The target was thioredoxin from Flavobacteriia: MEEIRNLIYGDRPVLIDFYTDDCGPCKLLNQVLDELKAEVGDGIEIIRVDIDKEKLTTINFDSTYQIMGTPTMLLFKEGKLVWRYSGVLFKDDLLDRISPFVYETNNV

The starting binder was a nanobody, numbered sequentially along its chain: DVQLVESGGGSVQAGGSLRLSCAASGRISDNYIMAWFRQAPGKEREFVVAIKVSSGSTSYADSVKGRFTISVDNAKDTVYLQMNSLKPEDTAVYYCAAIEQLYSGVSDKEYWGLGTQVTVSS

Modelled complex:
Amino acid sequence: MEEIRNLIYGDRPVLIDFYTDDCGPCKLLNQVLDELKAEVGDGIEIIRVDIDKEKLTTINFDSTYQIMGTPTMLLFKEGKLVWRYSGVLFKDDLLDRISPFVYETNNV
Amino acid sequence: DVQLVESGGGSVQAGGSLRLSCAASGRISDNYIMAWFRQAPGKEREFVVAIKVSSGSTSYADSVKGRFTISVDNAKDTVYLQMNSLKPEDTAVYYCAAIEQLYSGVSDKEYWGLGTQVTVSS
């Protein structure tokens, strides 16, 4: 838990995928996340949390963000939840939706 | 509910080809993802390929890229898996799956076939 927390407050966006092993959509999303990581590289940190094995981590995130099914993705930037989605997206659609947070827009 | 029935499995020598079919009892609508998974004895079921029916977007496992092709015939409510350049490690029971993407706040529904055996001998 502390390691995930350190990443969330780090200098890269963190995408957390909450999944379970016996879940077809979760296995598909895992392949999509591999494709995303291959394209974006070090521009994103991707963390996968098995909700059945990482119970304390799951309970902590569920208490704040209400993880209502698998797969569920939470995207954090600078310690704040900036985007979420429950279900599967294919790589191009996923990238389009998160690109504002992964590729910095200069609006300061 | 959607019922899925696979066919086209069999035995083939390495380097050979097979074409699997998956007939759906209900209509394959735009909110469906159609997929193939496989399971070898003593291993977990693994993802092979999926297609989003509405867009035609696909995702392939690295182990099958360039060798396998998924397609959908909406007129026949049938999904196909063309498997070329087969290897012994492709030996598994192949399952067709339909993932019905529901509105937000509800987990996607999964529908599974009973599987068809593919055996690749060297």

All complexes described here were modelled, and the binding outcomes are predictions from those models, not measurements.

## Mutant 1: D108Y

D108Y, in the binder's CDR3, raised predicted affinity and became the parent, the design on which the next edits were made. The aspartate had only grazed the target's P25, G87 and V88, whereas the tyrosine packed against P25, T70 and P71. An aromatic ring probably suited this proline-lined surface better than a small, charged side chain. A close approach between two negative charges, binder E44 and target D21, also disappeared in this model.

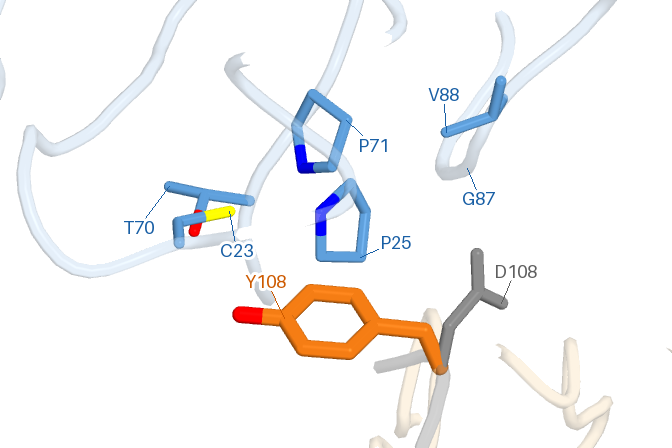
D108Y, with the old side chain in gray, the new one in orange, and target residues including P25, T70 and P71 in blue. The close-ups each come from a single predicted structure, whose polar contacts are dashed; some don't hold up in repeat predictions, and the text doesn't count them.

## Mutant 2: T58D

The CDR2 edit T58D left predicted affinity about the same and was not kept. Threonine and aspartate both merely brushed the target's F90, so the new charge apparently had little to act on.

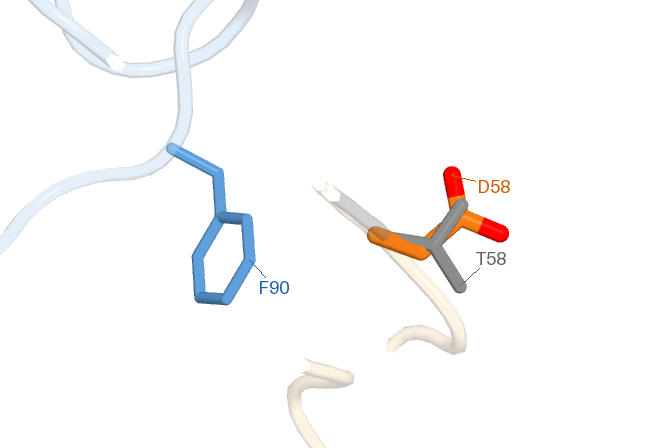
T58D beside the target's F90.

## Mutant 3: S107T

With S107T in CDR3, predicted affinity was essentially unchanged, and the parent stayed. Neither side chain made a consistent contact with the target, which may be why an extra methyl group went unnoticed.

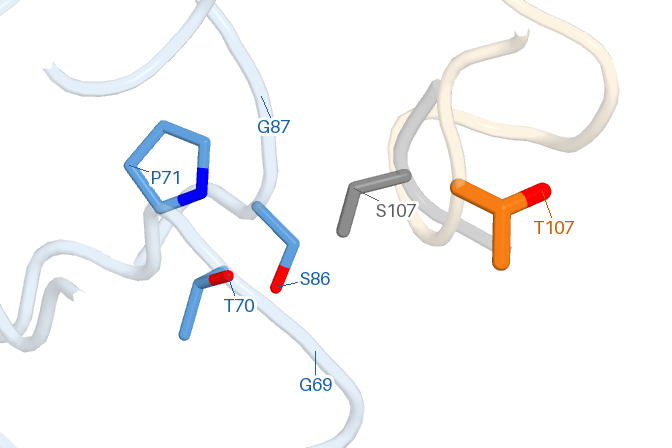
S107T with target residues G69, T70, P71, S86 and G87.

## Mutant 4: Q101R

Predicted affinity was higher with Q101R, and this CDR3 edit joined D108Y in the parent. The glutamine had hydrogen-bonded to the backbone of target V88 in the starting design, but after D108Y it only skimmed Y85, G87 and V88. Arginine lay against the target's Y85 and formed hydrogen bonds to that residue and to the backbone of S86. Its length and hydrogen-bond donors likely let it engage a strand that glutamine could hardly reach.

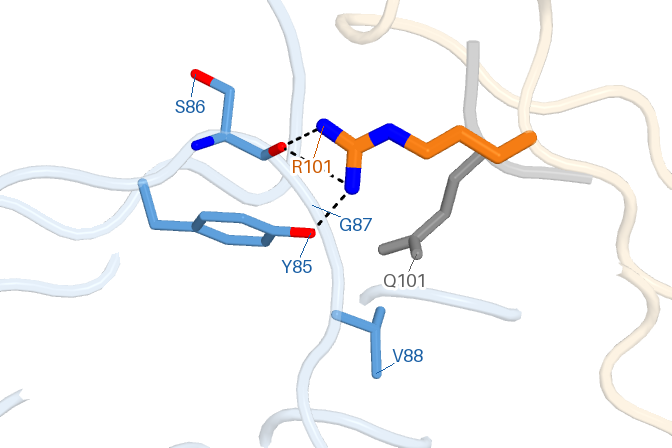
Q101R with the target's Y85, S86, G87 and V88.

## Mutant 5: E110K

E110K made predicted affinity far lower and was discarded. In the parent, this CDR3 glutamate hydrogen-bonded to the backbone of target G24 and rested against P25. The mutant could not be placed reliably on the target, so its contacts are unknown. One plausible reading is that this spot, at the start of a target helix, favors a hydrogen-bond acceptor and disfavors positive charge.

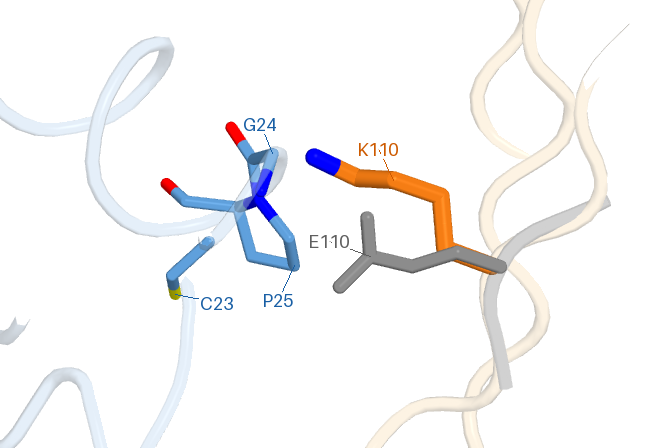
E110K laid onto the parent's pose, near target residues C23, G24 and P25.

## Mutant 6: T58M

T58M made no appreciable difference to predicted affinity, so threonine stayed. Methionine had the same glancing contact with the target's F90. With neither an acidic nor a hydrophobic replacement mattering, position 58 looked peripheral to the interface.

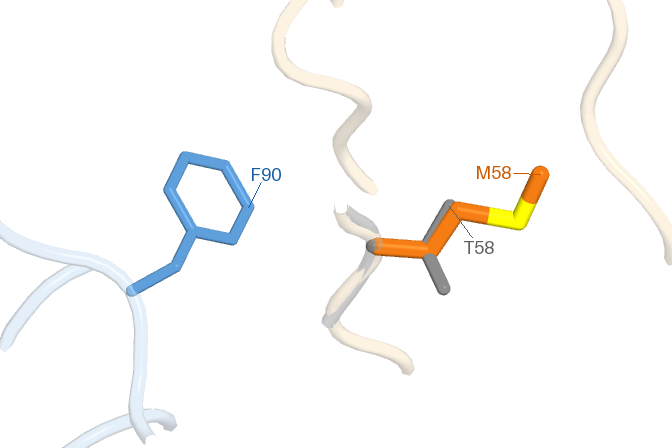
T58M next to the target's F90.

## Mutant 7: R101H

R101H lowered predicted affinity, and the parent kept its arginine. Histidine made only faint contact with target Y85, giving up the packing there and the hydrogen bonds to Y85 and the S86 backbone. Binder I33 picked up contact with target V88, evidently without making up the loss. Like glutamine, histidine was probably too short.

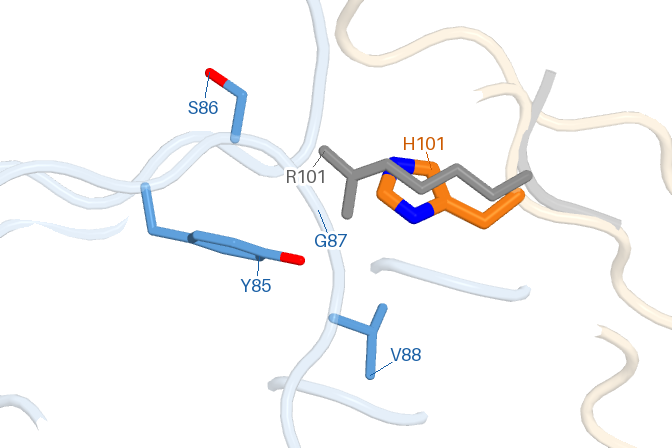
R101H alongside target residues Y85 to V88.

## Mutant 8: I33H

Predicted affinity fell with the CDR1 edit I33H, which was dropped. Isoleucine had packed against the target's L28 and F90, while histidine kept F90 and exchanged L28 for V88. A salt bridge also appeared between binder K52 and target D93. Losing the nonpolar contact with L28 and bringing a polar ring into a hydrophobic patch may have outweighed those gains.

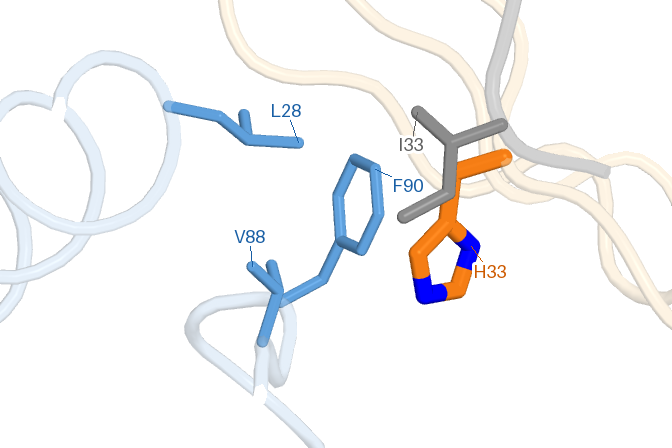
I33H with the target's L28, V88 and F90.

## Mutant 9: K52T

K52T, in CDR2, gave much lower predicted affinity and was not carried forward. Both lysine and threonine sat against target F90, so the local contacts did not explain the drop. Elsewhere, binder F37 lost its packing with target G24 and binder F47 with target K27, while binder I33 gained contact with target V88. The nanobody may have shifted in a way that loosened its framework contacts.

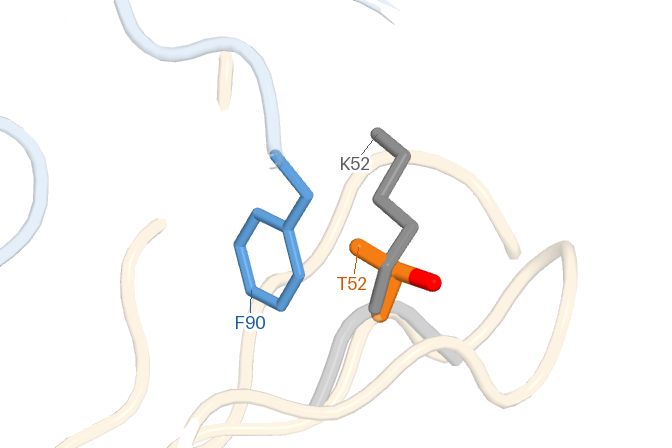
K52T beside the target's F90.

## Mutant 10: S59K

Predicted affinity dropped sharply with S59K, leaving the parent in place. This CDR2 serine had hydrogen-bonded to the target's E35 while tucked against F90. A lysine might seem a natural partner for E35, but no dependable bound arrangement emerged for the mutant. The long side chain may not have fitted where serine did.

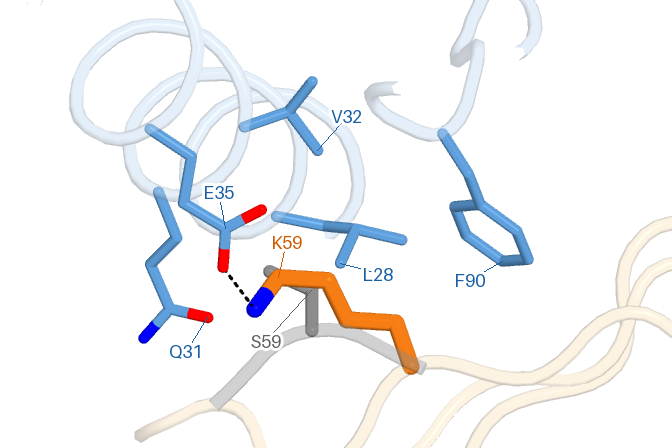
S59K with target residues L28, Q31, V32, E35 and F90.

## Mutant 11: V106M

The CDR3 edit V106M left predicted affinity roughly where it was and was not adopted. Valine had lightly touched the target's M68, G69 and S86, and methionine packed more fully against M68 and S86. The added contact brought no clear benefit, perhaps because holding a flexible side chain still has a cost of its own.

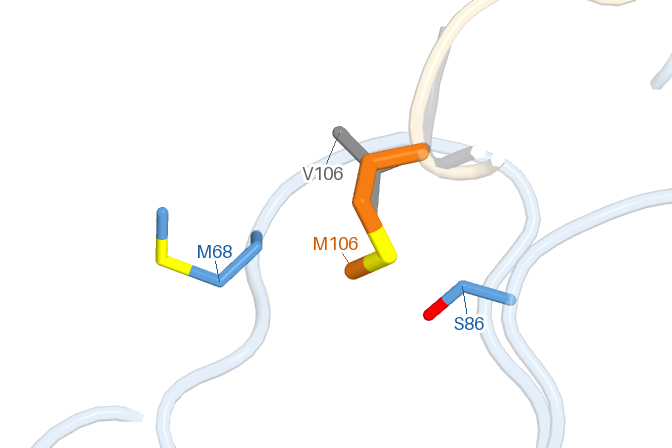
V106M with the target's M68 and S86.

## Mutant 12: Y108S

Y108S led to far lower predicted affinity, so tyrosine was retained. In the current parent, Y108 lay against target P25, G87 and V88 and hydrogen-bonded to the V88 backbone, a somewhat different set of partners from when it was introduced. Serine scarcely reached P25. New contacts of binder I33 with target V88 and of binder K52 with target D93 did not compensate. Together with the original aspartate, this suggested that the site needs a large side chain to fill it.

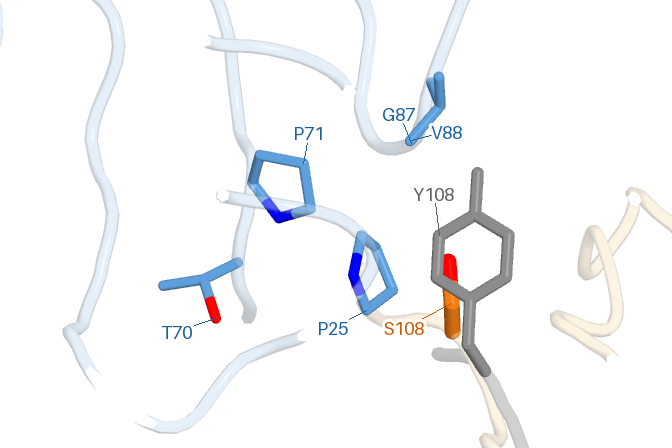
Y108S with target residues P25, T70, P71, G87 and V88.

## Mutant 13: E110Q

Predicted affinity was lower for E110Q, and the edit was set aside. Glutamine preserved both the hydrogen bond to the target's G24 backbone and the packing against P25, and binder I33 gained contact with target V88, so lost contacts were not the explanation. Charge might have been, since the start of a helix tends to favor a negative group. That would fit glutamate faring best, neutral glutamine worse and positive lysine far worse.

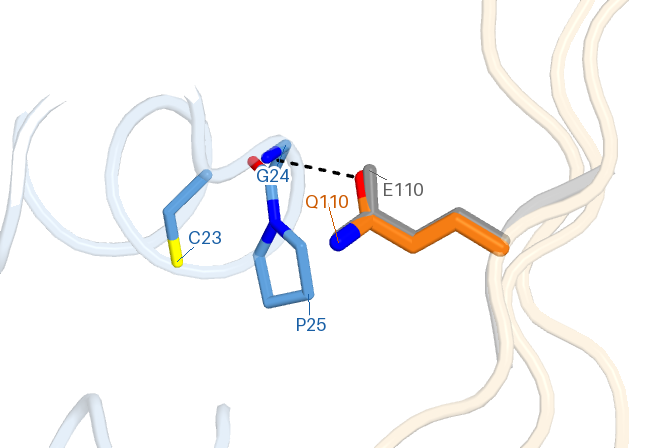
E110Q near the target's C23, G24 and P25.

## Mutant 14: I99K

I99K brought a steep fall in predicted affinity and was rejected. The CDR3 isoleucine had rested on the target's P25, and the lysine mutant had no trustworthy placement to compare with it. A charge pressed against the nonpolar proline ring would probably lose its water without finding a partner.

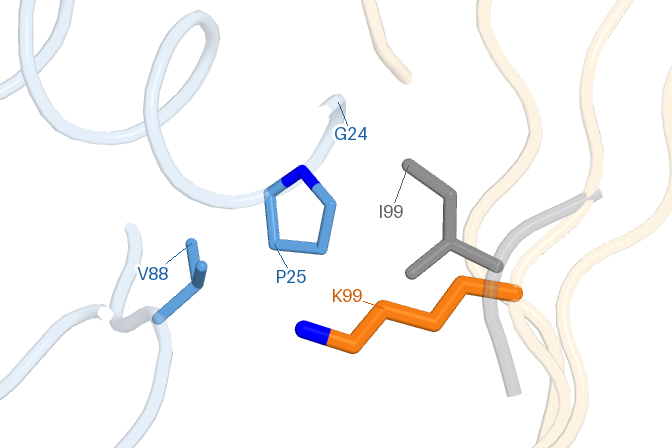
I99K laid onto the parent's pose, with target residues G24, P25 and V88.

## Mutant 15: I33T

With I33T, predicted affinity was much lower, and isoleucine stayed. Threonine held on to target F90 but lost L28. Both replacements at this position were more polar and both gave up L28, pointing to that hydrophobic contact as important. Threonine also lacked histidine's contact with target V88, which may be why it fared worse.

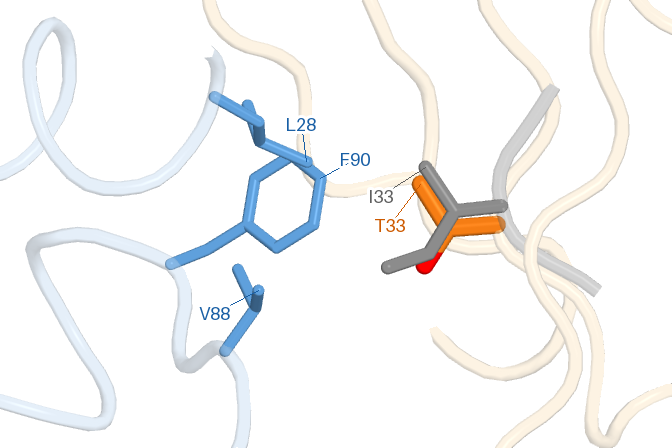
I33T with the target's L28, V88 and F90.

## Mutant 16: A50W

The CDR2 edit A50W greatly lowered predicted affinity and was not kept. Alanine's methyl group had nestled against the target's L28 and F90, while the tryptophan mutant yielded no reliable complex. Hydrophobic as this patch is, it probably had no room for so large a ring.

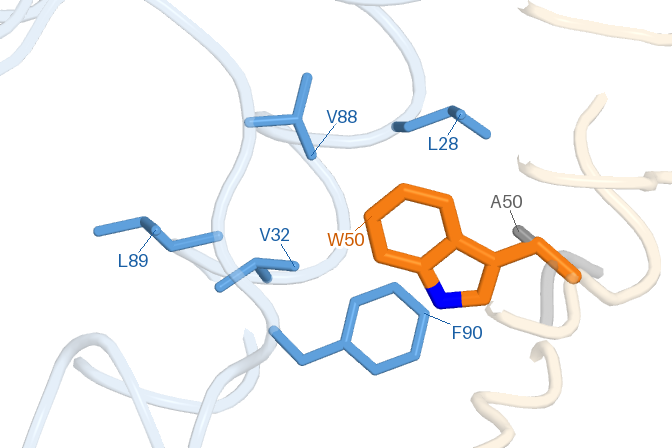
A50W with target residues L28, V32, V88, L89 and F90.

## The final design and what the predictions favor

The best design was D108Y/Q101R, with far higher predicted affinity than the starting nanobody and a confidently modelled interface.

Its sequence was: DVQLVESGGGSVQAGGSLRLSCAASGRISDNYIMAWFRQAPGKEREFVVAIKVSSGSTSYADSVKGRFTISVDNAKDTVYLQMNSLKPEDTAVYYCAAIERLYSGVSYKEYWGLGTQVTVSS

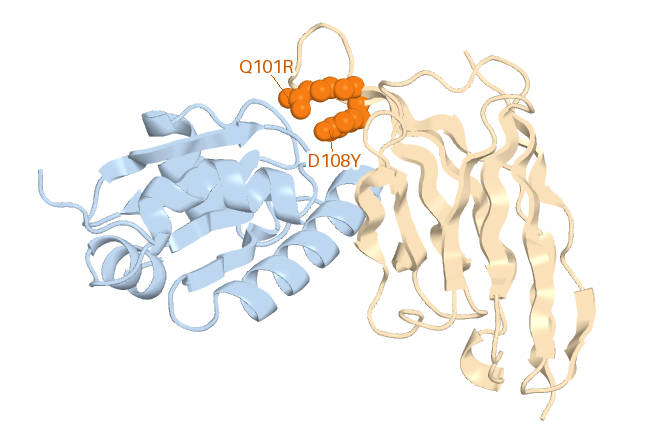
The final complex, with the target in pale blue, the binder in pale orange and the side chains that differ from the start as orange spheres.

In the binder's CDR3, the predictions favor a large aromatic at 108 to cover the target's P25, G87 and V88, and a long hydrogen-bond donor such as arginine at 101 to reach target Y85 and S86. They also favor a nonpolar side chain at 99 against target P25 and a negative one at 110 by the backbone of target G24.

Around the target's L28 and F90, they favor a close fit from the binder: hydrophobic isoleucine at 33, small alanine at 50, lysine over threonine at 52, and a small hydrogen-bonding serine at 59 facing target E35. The binder's framework residues F37, F47 and Y60 lined the target helix from G24 to Q31, though no edit tested them.

The edits tried at binder positions 58, 106 and 107 made little difference. The changes to avoid, according to the predictions, are shorter side chains at 101 or 108, polar ones at 33, bulk at 50, threonine at 52, lysine at 59 or 99, and loss or reversal of the negative charge at 110.